Interviewer: A tyrosine sits on a strand in the middle of this site, with charged residues nearby. It belongs to an RNA-binding protein from unclassified Flavobacteriaceae, possibly a single domain.

The target sequence is: MRIDKYLWCVRLYKSRNAASTACRKGYVKLGGQNAKPSREVYVSDKISIRRQQLTVEIYVLDIPKSRVGPKLVPQYFKDITQQEALDLKDAANENQRLSKVKGSGRPSKKERRDLKDFFDDDA

The starting nanobody, numbered sequentially along its chain, is: QVQLQESGGGLVQAGGSLRLSCAASGSLSRFDIITWYRQAPGKQREWVATMLTEDDILYASSVEGRFTLSRDNAKNTVYLQMNSLKPEDTAVYYCNLYRRGVDYWGQGTQVTVSS

Co-folded model of the target and the binder:
């Protein structure tokens, strides 16, 4: 199935034409490369879709025969966007704990300020 | 960067078993997506199995019940246990790791199942 049809079928775009346009504008990547609207989609493909304020990443679970109802969408892809963010957060927390166990002892400026005078409010 | 090396392929009689390994050059994240593919001569590459998480593992219908995907984080290695092998399972098997938008591939290991 073409990627533009796939994205429409699984309700990530309101129309096939909107999906095709997104592909031509370079907002859709498959395996890290810009995808032409005619690019074939297979189970296990990883598709990146640039939206206005974020990039959505999906893993293809199945290929539909036609546009599917909203309740069926989770059968066709898994949203993996937030998994990377959680991975980074876990790594940062582990490094901070190791620093405190090592007895660095000294809180960062950020920690001391803890942010009552943080950046925003004091305009 | 992650480097992947498959091993454990070979020649086996139908009904036999093999365990493939995919060794990573660095630590595996619990958020890594790991996939096995296979490709027989003259055929398109075929999806075999994917570990989305350690508790969320998907298999192609042609291998479900016969193949088992697992990982050992201490050894940075993923395993594909292949039981009840058939001549149709003959292929080069490839390991893929997907991390933060990037696919990493091994070079493949040959599995040959004789009748």
């Amino acid at each position: 199935m073409r990627i533009d049809k796939y994205l429409w079928c699984v309700r990530l775009y309101k129309s096939r034409n909107a999906a095709s346009t997104a592909c031509r504008k370079g907002y859709v990547k498959l395996g890290g490369q810009n995808a032409k609207p005619s690019r074939e989609v297979y189970v296990s493909d990883k598709i990146s879709i640039r939206r206005q304020q974020l990039t959505v990443e999906i893993y293809v679970l199945d290929i539909p025969k036609s546009r599917v109802g909203p309740k069926l969408v989770p059968q066709y892809f898994k949203d993996i966007t937030q998994q990377e963010a959680l991975d980074l957060k876990d790594a940062a927390n582990e490094n901070q704990r190791l620093s405190k166990v090592k007895g660095s002892g000294r809180p960062s400026k950020k920690e001391r300020r803890d942010l009552k005078d943080f950046f925003d409010d004091d305009a | 960067q992650v480097q992947l090396q498959e091993s454990g392929g070979g020649l086996v009689q139908a009904g036999g078993s093999l365990r493939l390994s995919c060794a990573a050059s660095g630590s595996l994240s619990r958020f890594d997506i790991i996939t096995w593919y296979r490709q027989a001569p003259g055929k398109q590459r075929e999806w075999v199995a994917t570990m989305l998480t350690e508790d969320d593992i998907l298999y192609a219908s042609s291998v479900e019940g016969r193949f088992t995907l697992s990982r050992d984080n201490a050894k940075n290695t993923v395993y594909l246990q292949m039981n009840s092998l058939k001549p149709e399972d003959t292929a080069v098997y490839y390991c893929n790791l997907y991390r933060r938008g990037v696919d990493y591939w091994g070079q493949g290991t040959q599995v040959t199942v004789s009748s």

How do they meet?

Designer: Every structure and binding outcome here is a computational prediction, not a measurement. That tyrosine is Tyr59. The binder's CDR2 covers it and the target's Lys78, CDR3 reaches Lys46 and Glu57, and CDR1 lies along a helix carrying Gln83, Asp87 and Asp90. Each step is compared with the reference, the best design so far.

Interviewer: The binder's Asp55, in CDR2, has no steady partner on the target. Does D55S leave predicted affinity intact?

Designer: No, it drops, and the binder has no reliable placement. The contacts don't explain why.

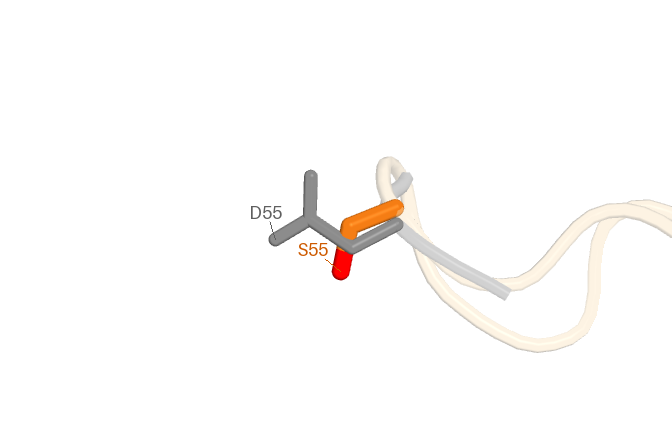
D55S laid onto the reference pose, with the old side chain gray and the new one orange; target residues, blue in these close-ups, are too distant to appear. Throughout, dashed lines are the polar contacts of just the one model drawn; the discussion ignores those that don't recur across predictions.

Interviewer: The binder's Tyr98, in CDR3, rests against the target's Lys46 and Ile80 and hydrogen-bonds to Glu57. What's your verdict on Y98R?

Designer: Unfavourable; predicted binding goes down, with no convincing arrangement of the complex. Arginine could in principle pair with Glu57, but it gives up the ring and brings positive charge near Lys46.

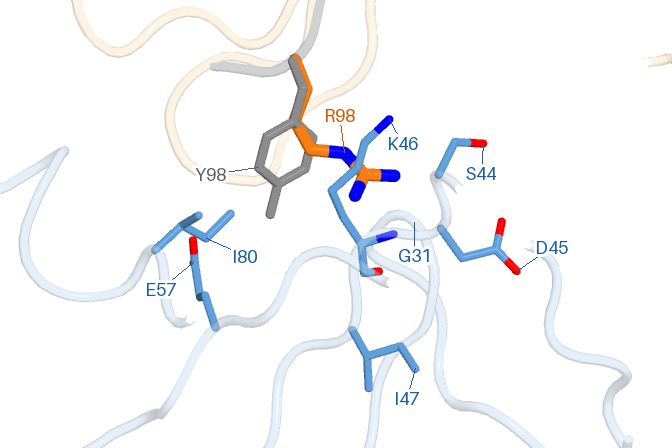
Y98R laid onto the reference pose, near the target's Lys46, Glu57 and Ile80.

Interviewer: How does binding shift, if at all, when Y98Q replaces that same tyrosine?

Designer: The prediction shifts downward, again without a trustworthy placement. Glutamine can hydrogen-bond but is shorter and has no ring, so polarity alone seems insufficient.

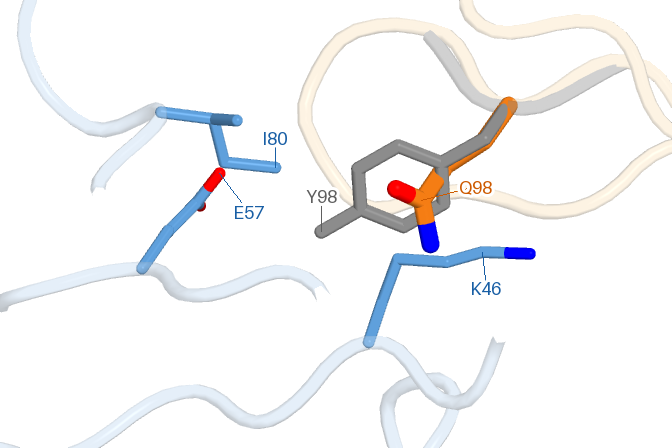
Y98Q laid onto the reference pose, with the target's Lys46, Glu57 and Ile80.

Interviewer: Asp103, in the binder's CDR3, forms a salt bridge with the target's Lys46. Does affinity hold with D103R?

Designer: No, predicted affinity falls, and how the binder sits becomes uncertain. Reversing the charge probably turns attraction to Lys46 into repulsion.

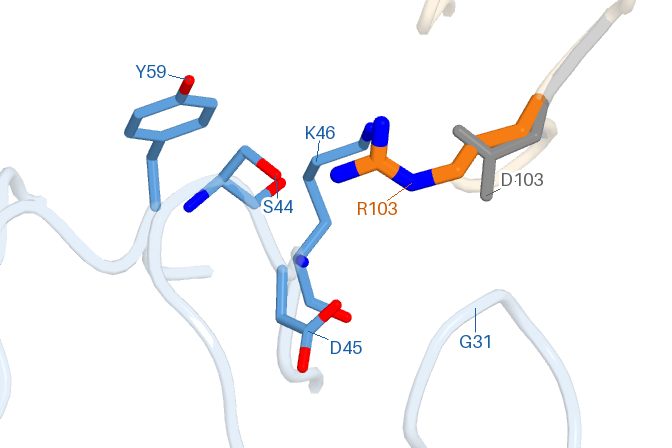
D103R laid onto the reference pose, near the target's Gly31, Asp45 and Lys46.

Interviewer: Asp56, in CDR2, makes a salt bridge with the target's Lys78. How do you judge D56E?

Designer: Favourable; predicted binding goes up, and this becomes the reference. Glu56 keeps the bridge and also lies against Lys78, probably thanks to its extra methylene. The binder's Leu58 now touches Tyr59 while Ile33 leaves it, and its Gly101 gains a backbone hydrogen bond with the target's Gly32.

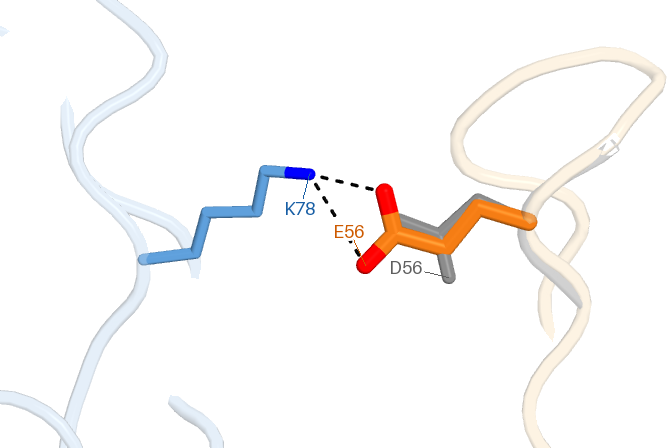
D56E beside the target's Lys78, with the old binder laid onto the new pose.

Interviewer: Arg99, in CDR3, only grazes the target's Asp87. Which way does binding move with R99G, if it moves?

Designer: Sharply downward in the prediction, with no dependable placement. So faint a contact hardly explains that. Glycine may loosen the loop that presents Tyr98, or the positive charge may matter near the acidic helix.

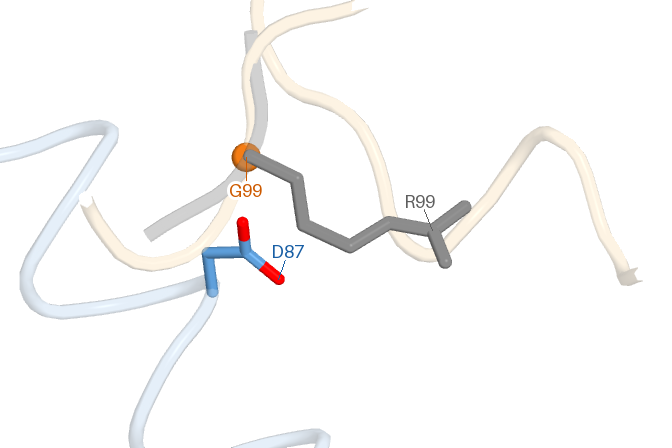
R99G laid onto the reference pose, near the target's Asp87.

Interviewer: Back to Asp103 and its bridge to the target's Lys46. Does D103G preserve affinity?

Designer: No, predicted affinity drops. Gly103 holds no steady contact and the binder shifts. Its framework residues Tyr37 and Trp47 pick up the target's Val43 and Leu61 respectively, while its Thr50 loses Tyr59. Since both removing and reversing the charge hurt, the bridge likely helps anchor the binder.

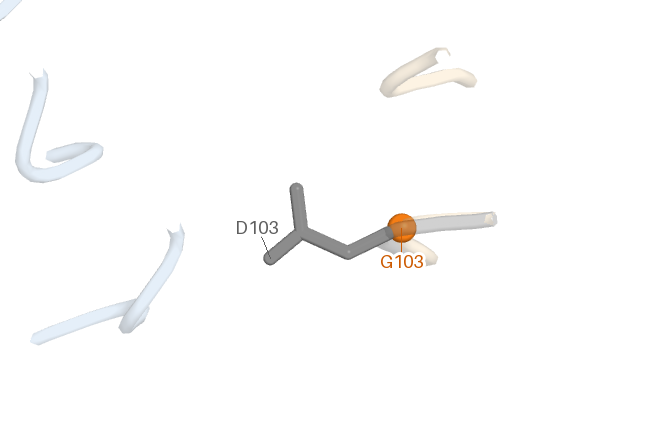
D103G with the old binder laid onto the new pose, and no target residue near enough to draw.

Interviewer: That Thr50, in CDR2, touches the target's Tyr59 and hydrogen-bonds to it in the reference. Your verdict on T50F?

Designer: Strongly unfavourable; predicted binding falls a long way, and no credible complex emerges. Phenylalanine cannot make that hydrogen bond and is probably too bulky for the space.

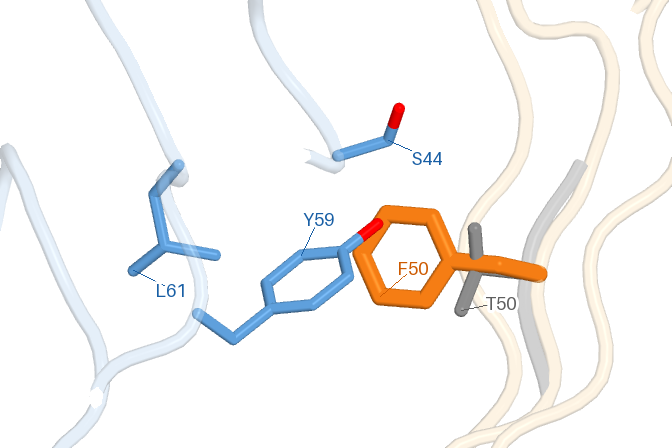
T50F laid onto the reference pose, with the target's Ser44, Tyr59 and Leu61.

Interviewer: Thr53, also in CDR2, just brushes the target's Gln83. Does T53N shift binding?

Designer: It shifts upward in the prediction, giving a new reference with D56E+T53N. Asn53 hydrogen-bonds to Gln83, plausibly because its amide reaches farther than threonine's hydroxyl. The binder's Tyr98 also comes against the target's Gly31.

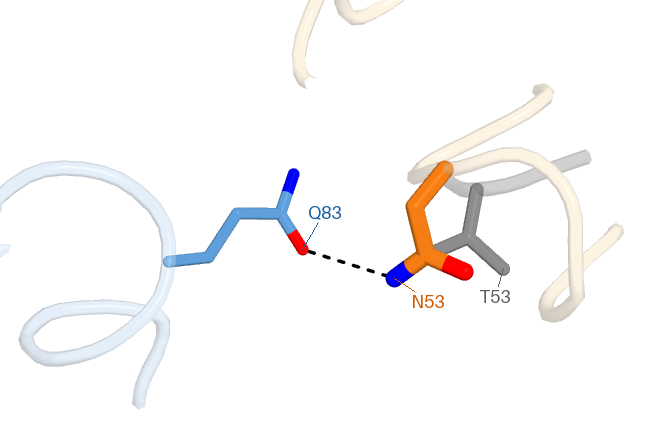
T53N beside the target's Gln83.

Interviewer: The binder's Phe31, in CDR1, leans on Gln83, Leu86 and Asp87 of the target helix. Is affinity intact after F31S?

Designer: Predicted affinity actually increases, so F31S joins the reference. Ser31 still touches Gln83 and hydrogen-bonds to Asp87. The binder's Ile33 and Tyr98 settle against Ile80, and Asn96 bonds to Lys46. In exchange, the Asn53 bond to Gln83, the Arg100 bridge to Asp87 and the Tyr98 contact with Gly31 go. Shedding a bulky ring beside this largely polar stretch may let the binder seat better.

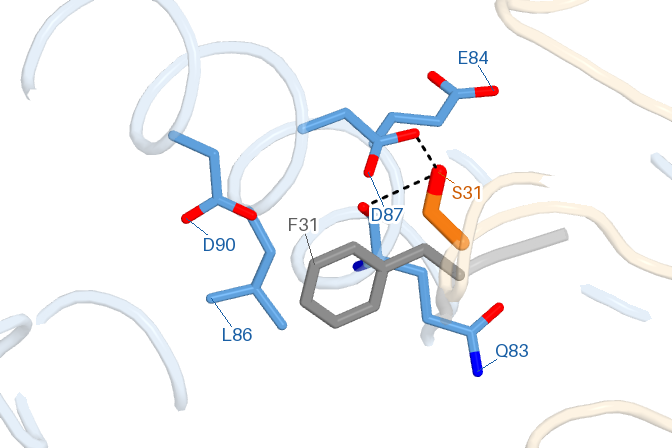
F31S against the target's Gln83, Glu84, Leu86, Asp87 and Asp90.

Interviewer: Next door, the binder's Arg30 forms a salt bridge with the target's Asp90. How would you rate R30K?

Designer: Neutral; predicted binding is about flat, and Arg30 stays. Lys30 finds no lasting partner, the binder's Ser29 and Ser31 lose their bonds to Asp87, and Ser31 leaves Gln83. These helix contacts apparently contribute little.

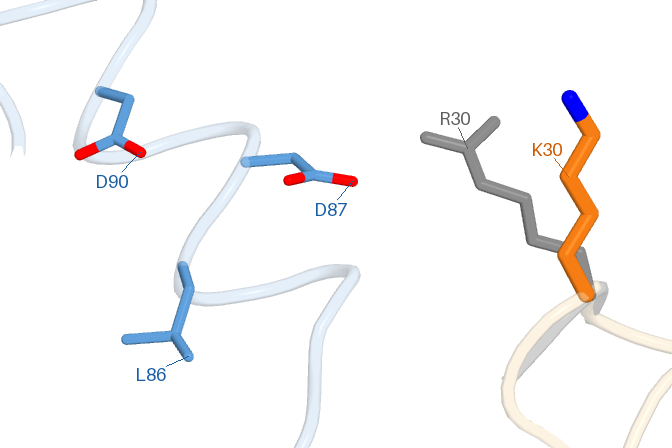
R30K near the target's Leu86, Asp87 and Asp90.

Interviewer: In the reference, Tyr98 lies against the target's Lys46, Glu57 and Ile80, with a hydrogen bond to Glu57. What happens to binding with Y98F?

Designer: It is predicted to fall steeply. Phe98 keeps Lys46 and Ile80 but loses Glu57. The binder's Asp103 also slips off the target's Gly31, while Arg100 meets Glu84. Only a hydroxyl has been removed, which points to its bond with Glu57. Taken with arginine and glutamine, this suggests the position needs both ring and hydroxyl.

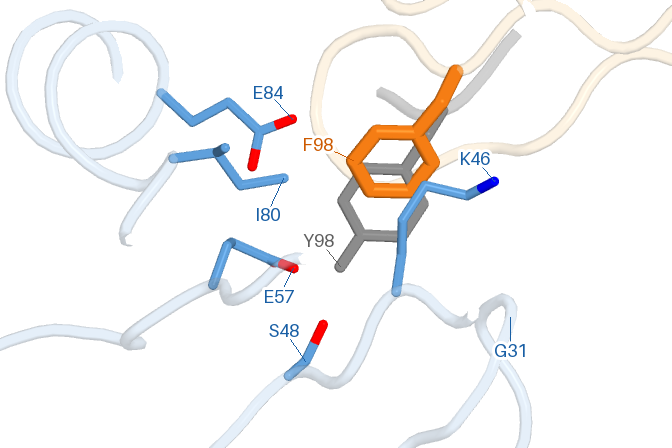
Y98F among the target's Lys46, Ser48, Glu57 and Ile80.

Interviewer: The binder's Ser31 touches Gln83 and bonds to Asp87. Does S31K leave affinity intact?

Designer: Yes, predicted affinity is about the same, and the reference stands. Lys31 touches the target's Gln82 instead, forming no salt bridge despite the nearby acids, and Ser29 loses its bond to Asp87. A flexible side chain can presumably find room here.

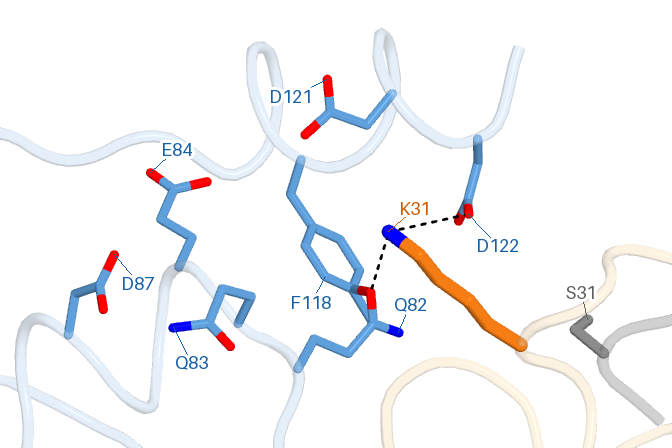
S31K near the target's Gln82, Gln83, Glu84 and Asp87.

Interviewer: Return to Thr50, which touches and hydrogen-bonds to the target's Tyr59. What's the verdict on T50A?

Designer: Very unfavourable; predicted binding drops heavily. Ala50 scarcely reaches Tyr59. The binder's Ile33 now touches that tyrosine and Thr35 bonds to it, but Leu58 loses it and Asp103 leaves the target's Gly31. The substitute contacts apparently cannot replace threonine's hydroxyl and close fit.

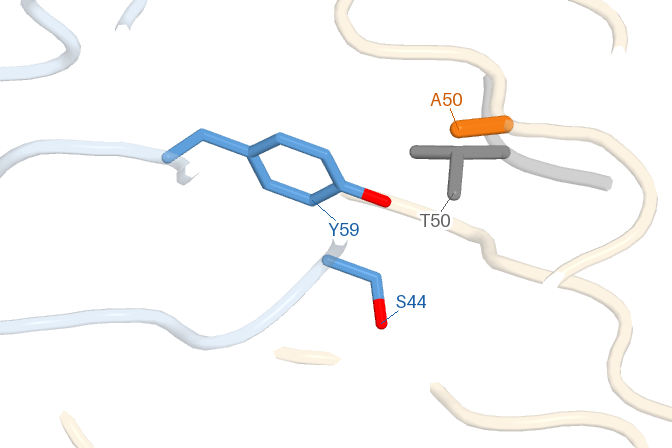
T50A with the target's Ser44 and Tyr59.

Interviewer: Leu52, in CDR2, sits against the target's Tyr59 and Lys78, and its backbone hydrogen-bonds to Gln83. How does binding respond to L52G?

Designer: It shifts far downward in the prediction, leaving the binder's position unresolved. Glycine removes the nonpolar bulk that probably fills the space between the tyrosine ring and the lysine's carbon chain.

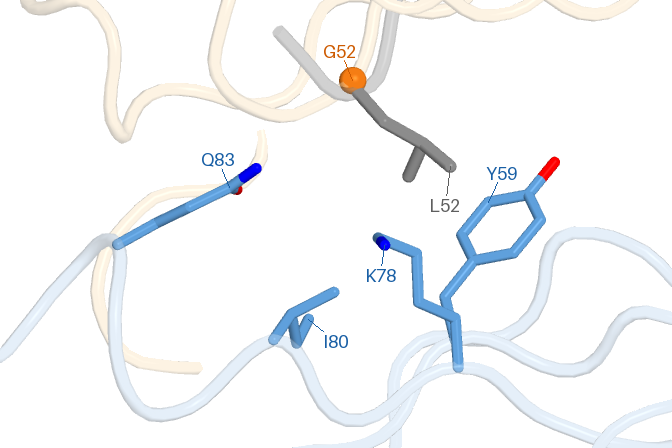
L52G laid onto the reference pose, with the target's Tyr59, Lys78, Ile80 and Gln83.

Interviewer: Does affinity hold when T50Y replaces the threonine bonded to the target's Tyr59?

Designer: No, predicted affinity drops. The binder adopts a different pose, with Tyr50 against the target's Leu61 and Lys78 and bonded to the backbone of Pro74. A hydroxyl on a large ring seems unable to stand in for threonine's. With phenylalanine and alanine, that suggests size and hydrogen bonding both matter.

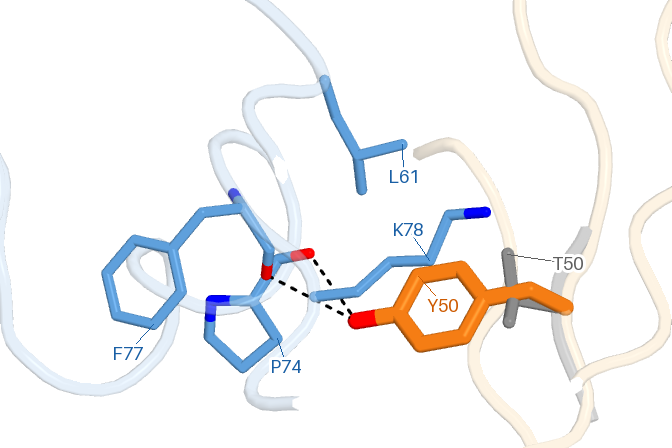
T50Y with the target's Leu61, Pro74, Phe77 and Lys78, the old binder laid onto the new pose.

Interviewer: And your verdict on S31V, replacing the serine that touches Gln83 and bonds to Asp87?

Designer: Neutral; predicted binding is essentially level, so serine stays. Val31 keeps Gln83 without the hydrogen bond. Since lysine also manages without it, the gain from F31S probably owes more to removing phenylalanine than to bonding with Asp87.

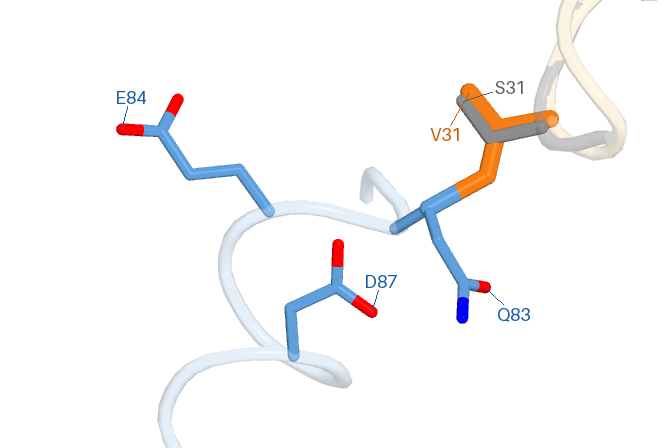
S31V beside the target's Gln83, Glu84 and Asp87.

Interviewer: Ser29, in CDR1, also hydrogen-bonds to the target's Asp87. Is there any shift with S29T?

Designer: No appreciable shift is predicted, and the reference is unchanged. Thr29 retains a hydroxyl but makes no persistent contact, so this bond too looks dispensable.

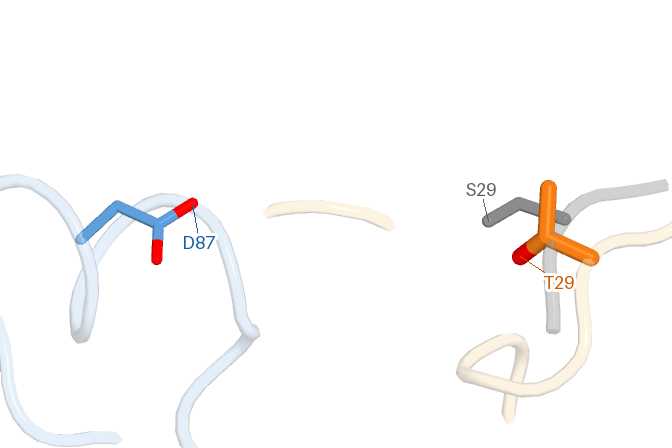
S29T near the target's Asp87.

Interviewer: Take Leu52 again, against the target's Tyr59 and Lys78 with its backbone bonded to Gln83. Does L52V keep affinity intact?

Designer: No, predicted affinity plunges, and the binder has no well-defined placement. Valine is nonpolar but shorter, and branches next to the backbone. Together with glycine, it suggests that leucine's reach and shape matter.

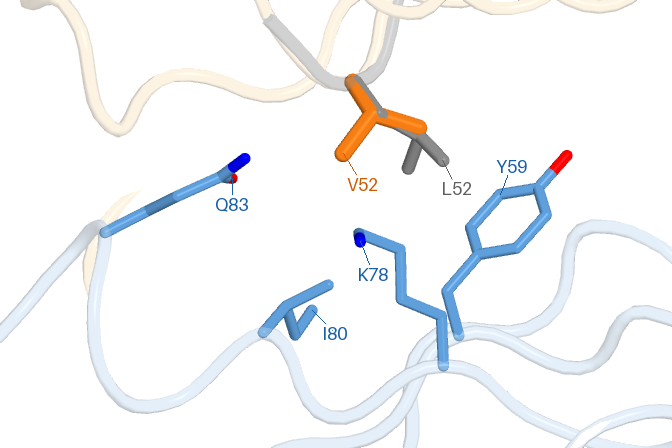
L52V laid onto the reference pose, with the target's Tyr59, Lys78, Ile80 and Gln83.

Interviewer: Which design comes out best overall?

Designer: The one carrying F31S+T53N+D56E. Its predicted binding is far better than the starting nanobody's, though confidence in the modelled interface is only moderate.

Its sequence is: QVQLQESGGGLVQAGGSLRLSCAASGSLSRSDIITWYRQAPGKQREWVATMLNEDEILYASSVEGRFTLSRDNAKNTVYLQMNSLKPEDTAVYYCNLYRRGVDYWGQGTQVTVSS

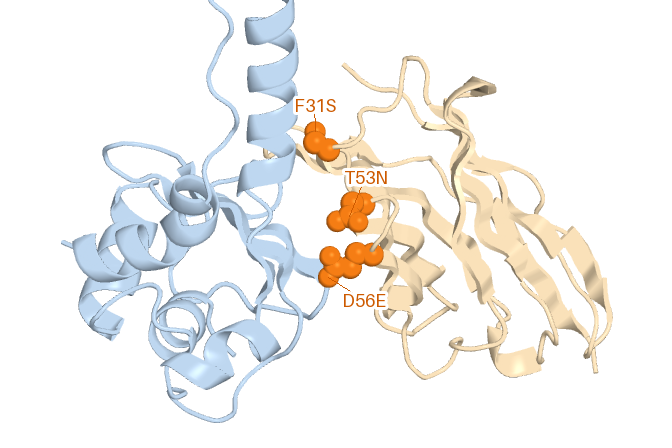
The whole final complex, with the target pale blue, the binder pale orange and the side chains that differ from the start as orange spheres.

Interviewer: So what does this target want from a binder?

Designer: The predictions favor a precise fit over its strands. The target's Tyr59 is best met by a small hydroxyl-bearing threonine at binder position 50 and by leucine at 52. Tyrosine at 98 supplies a ring for Lys46 and Ile80 and a hydroxyl for Glu57. Each of the two target lysines suits an acidic partner: aspartate at 103 for Lys46, and glutamate, ahead of aspartate, at 56 for Lys78.

The helix is more forgiving. Serine, valine and lysine fare alike at 31, with serine preferred to phenylalanine, and conservative changes at 29 and 30 make little difference. Asparagine is favored at 53, though its bond to Gln83 does not persist.

The predictions argue against aromatic rings or alanine at 50, shortening Leu52, stripping either ring or hydroxyl from Tyr98, and removing or reversing the charge at 103. They also favor keeping Asp55 and Arg99, since a residue with little or no target contact can still be costly to replace.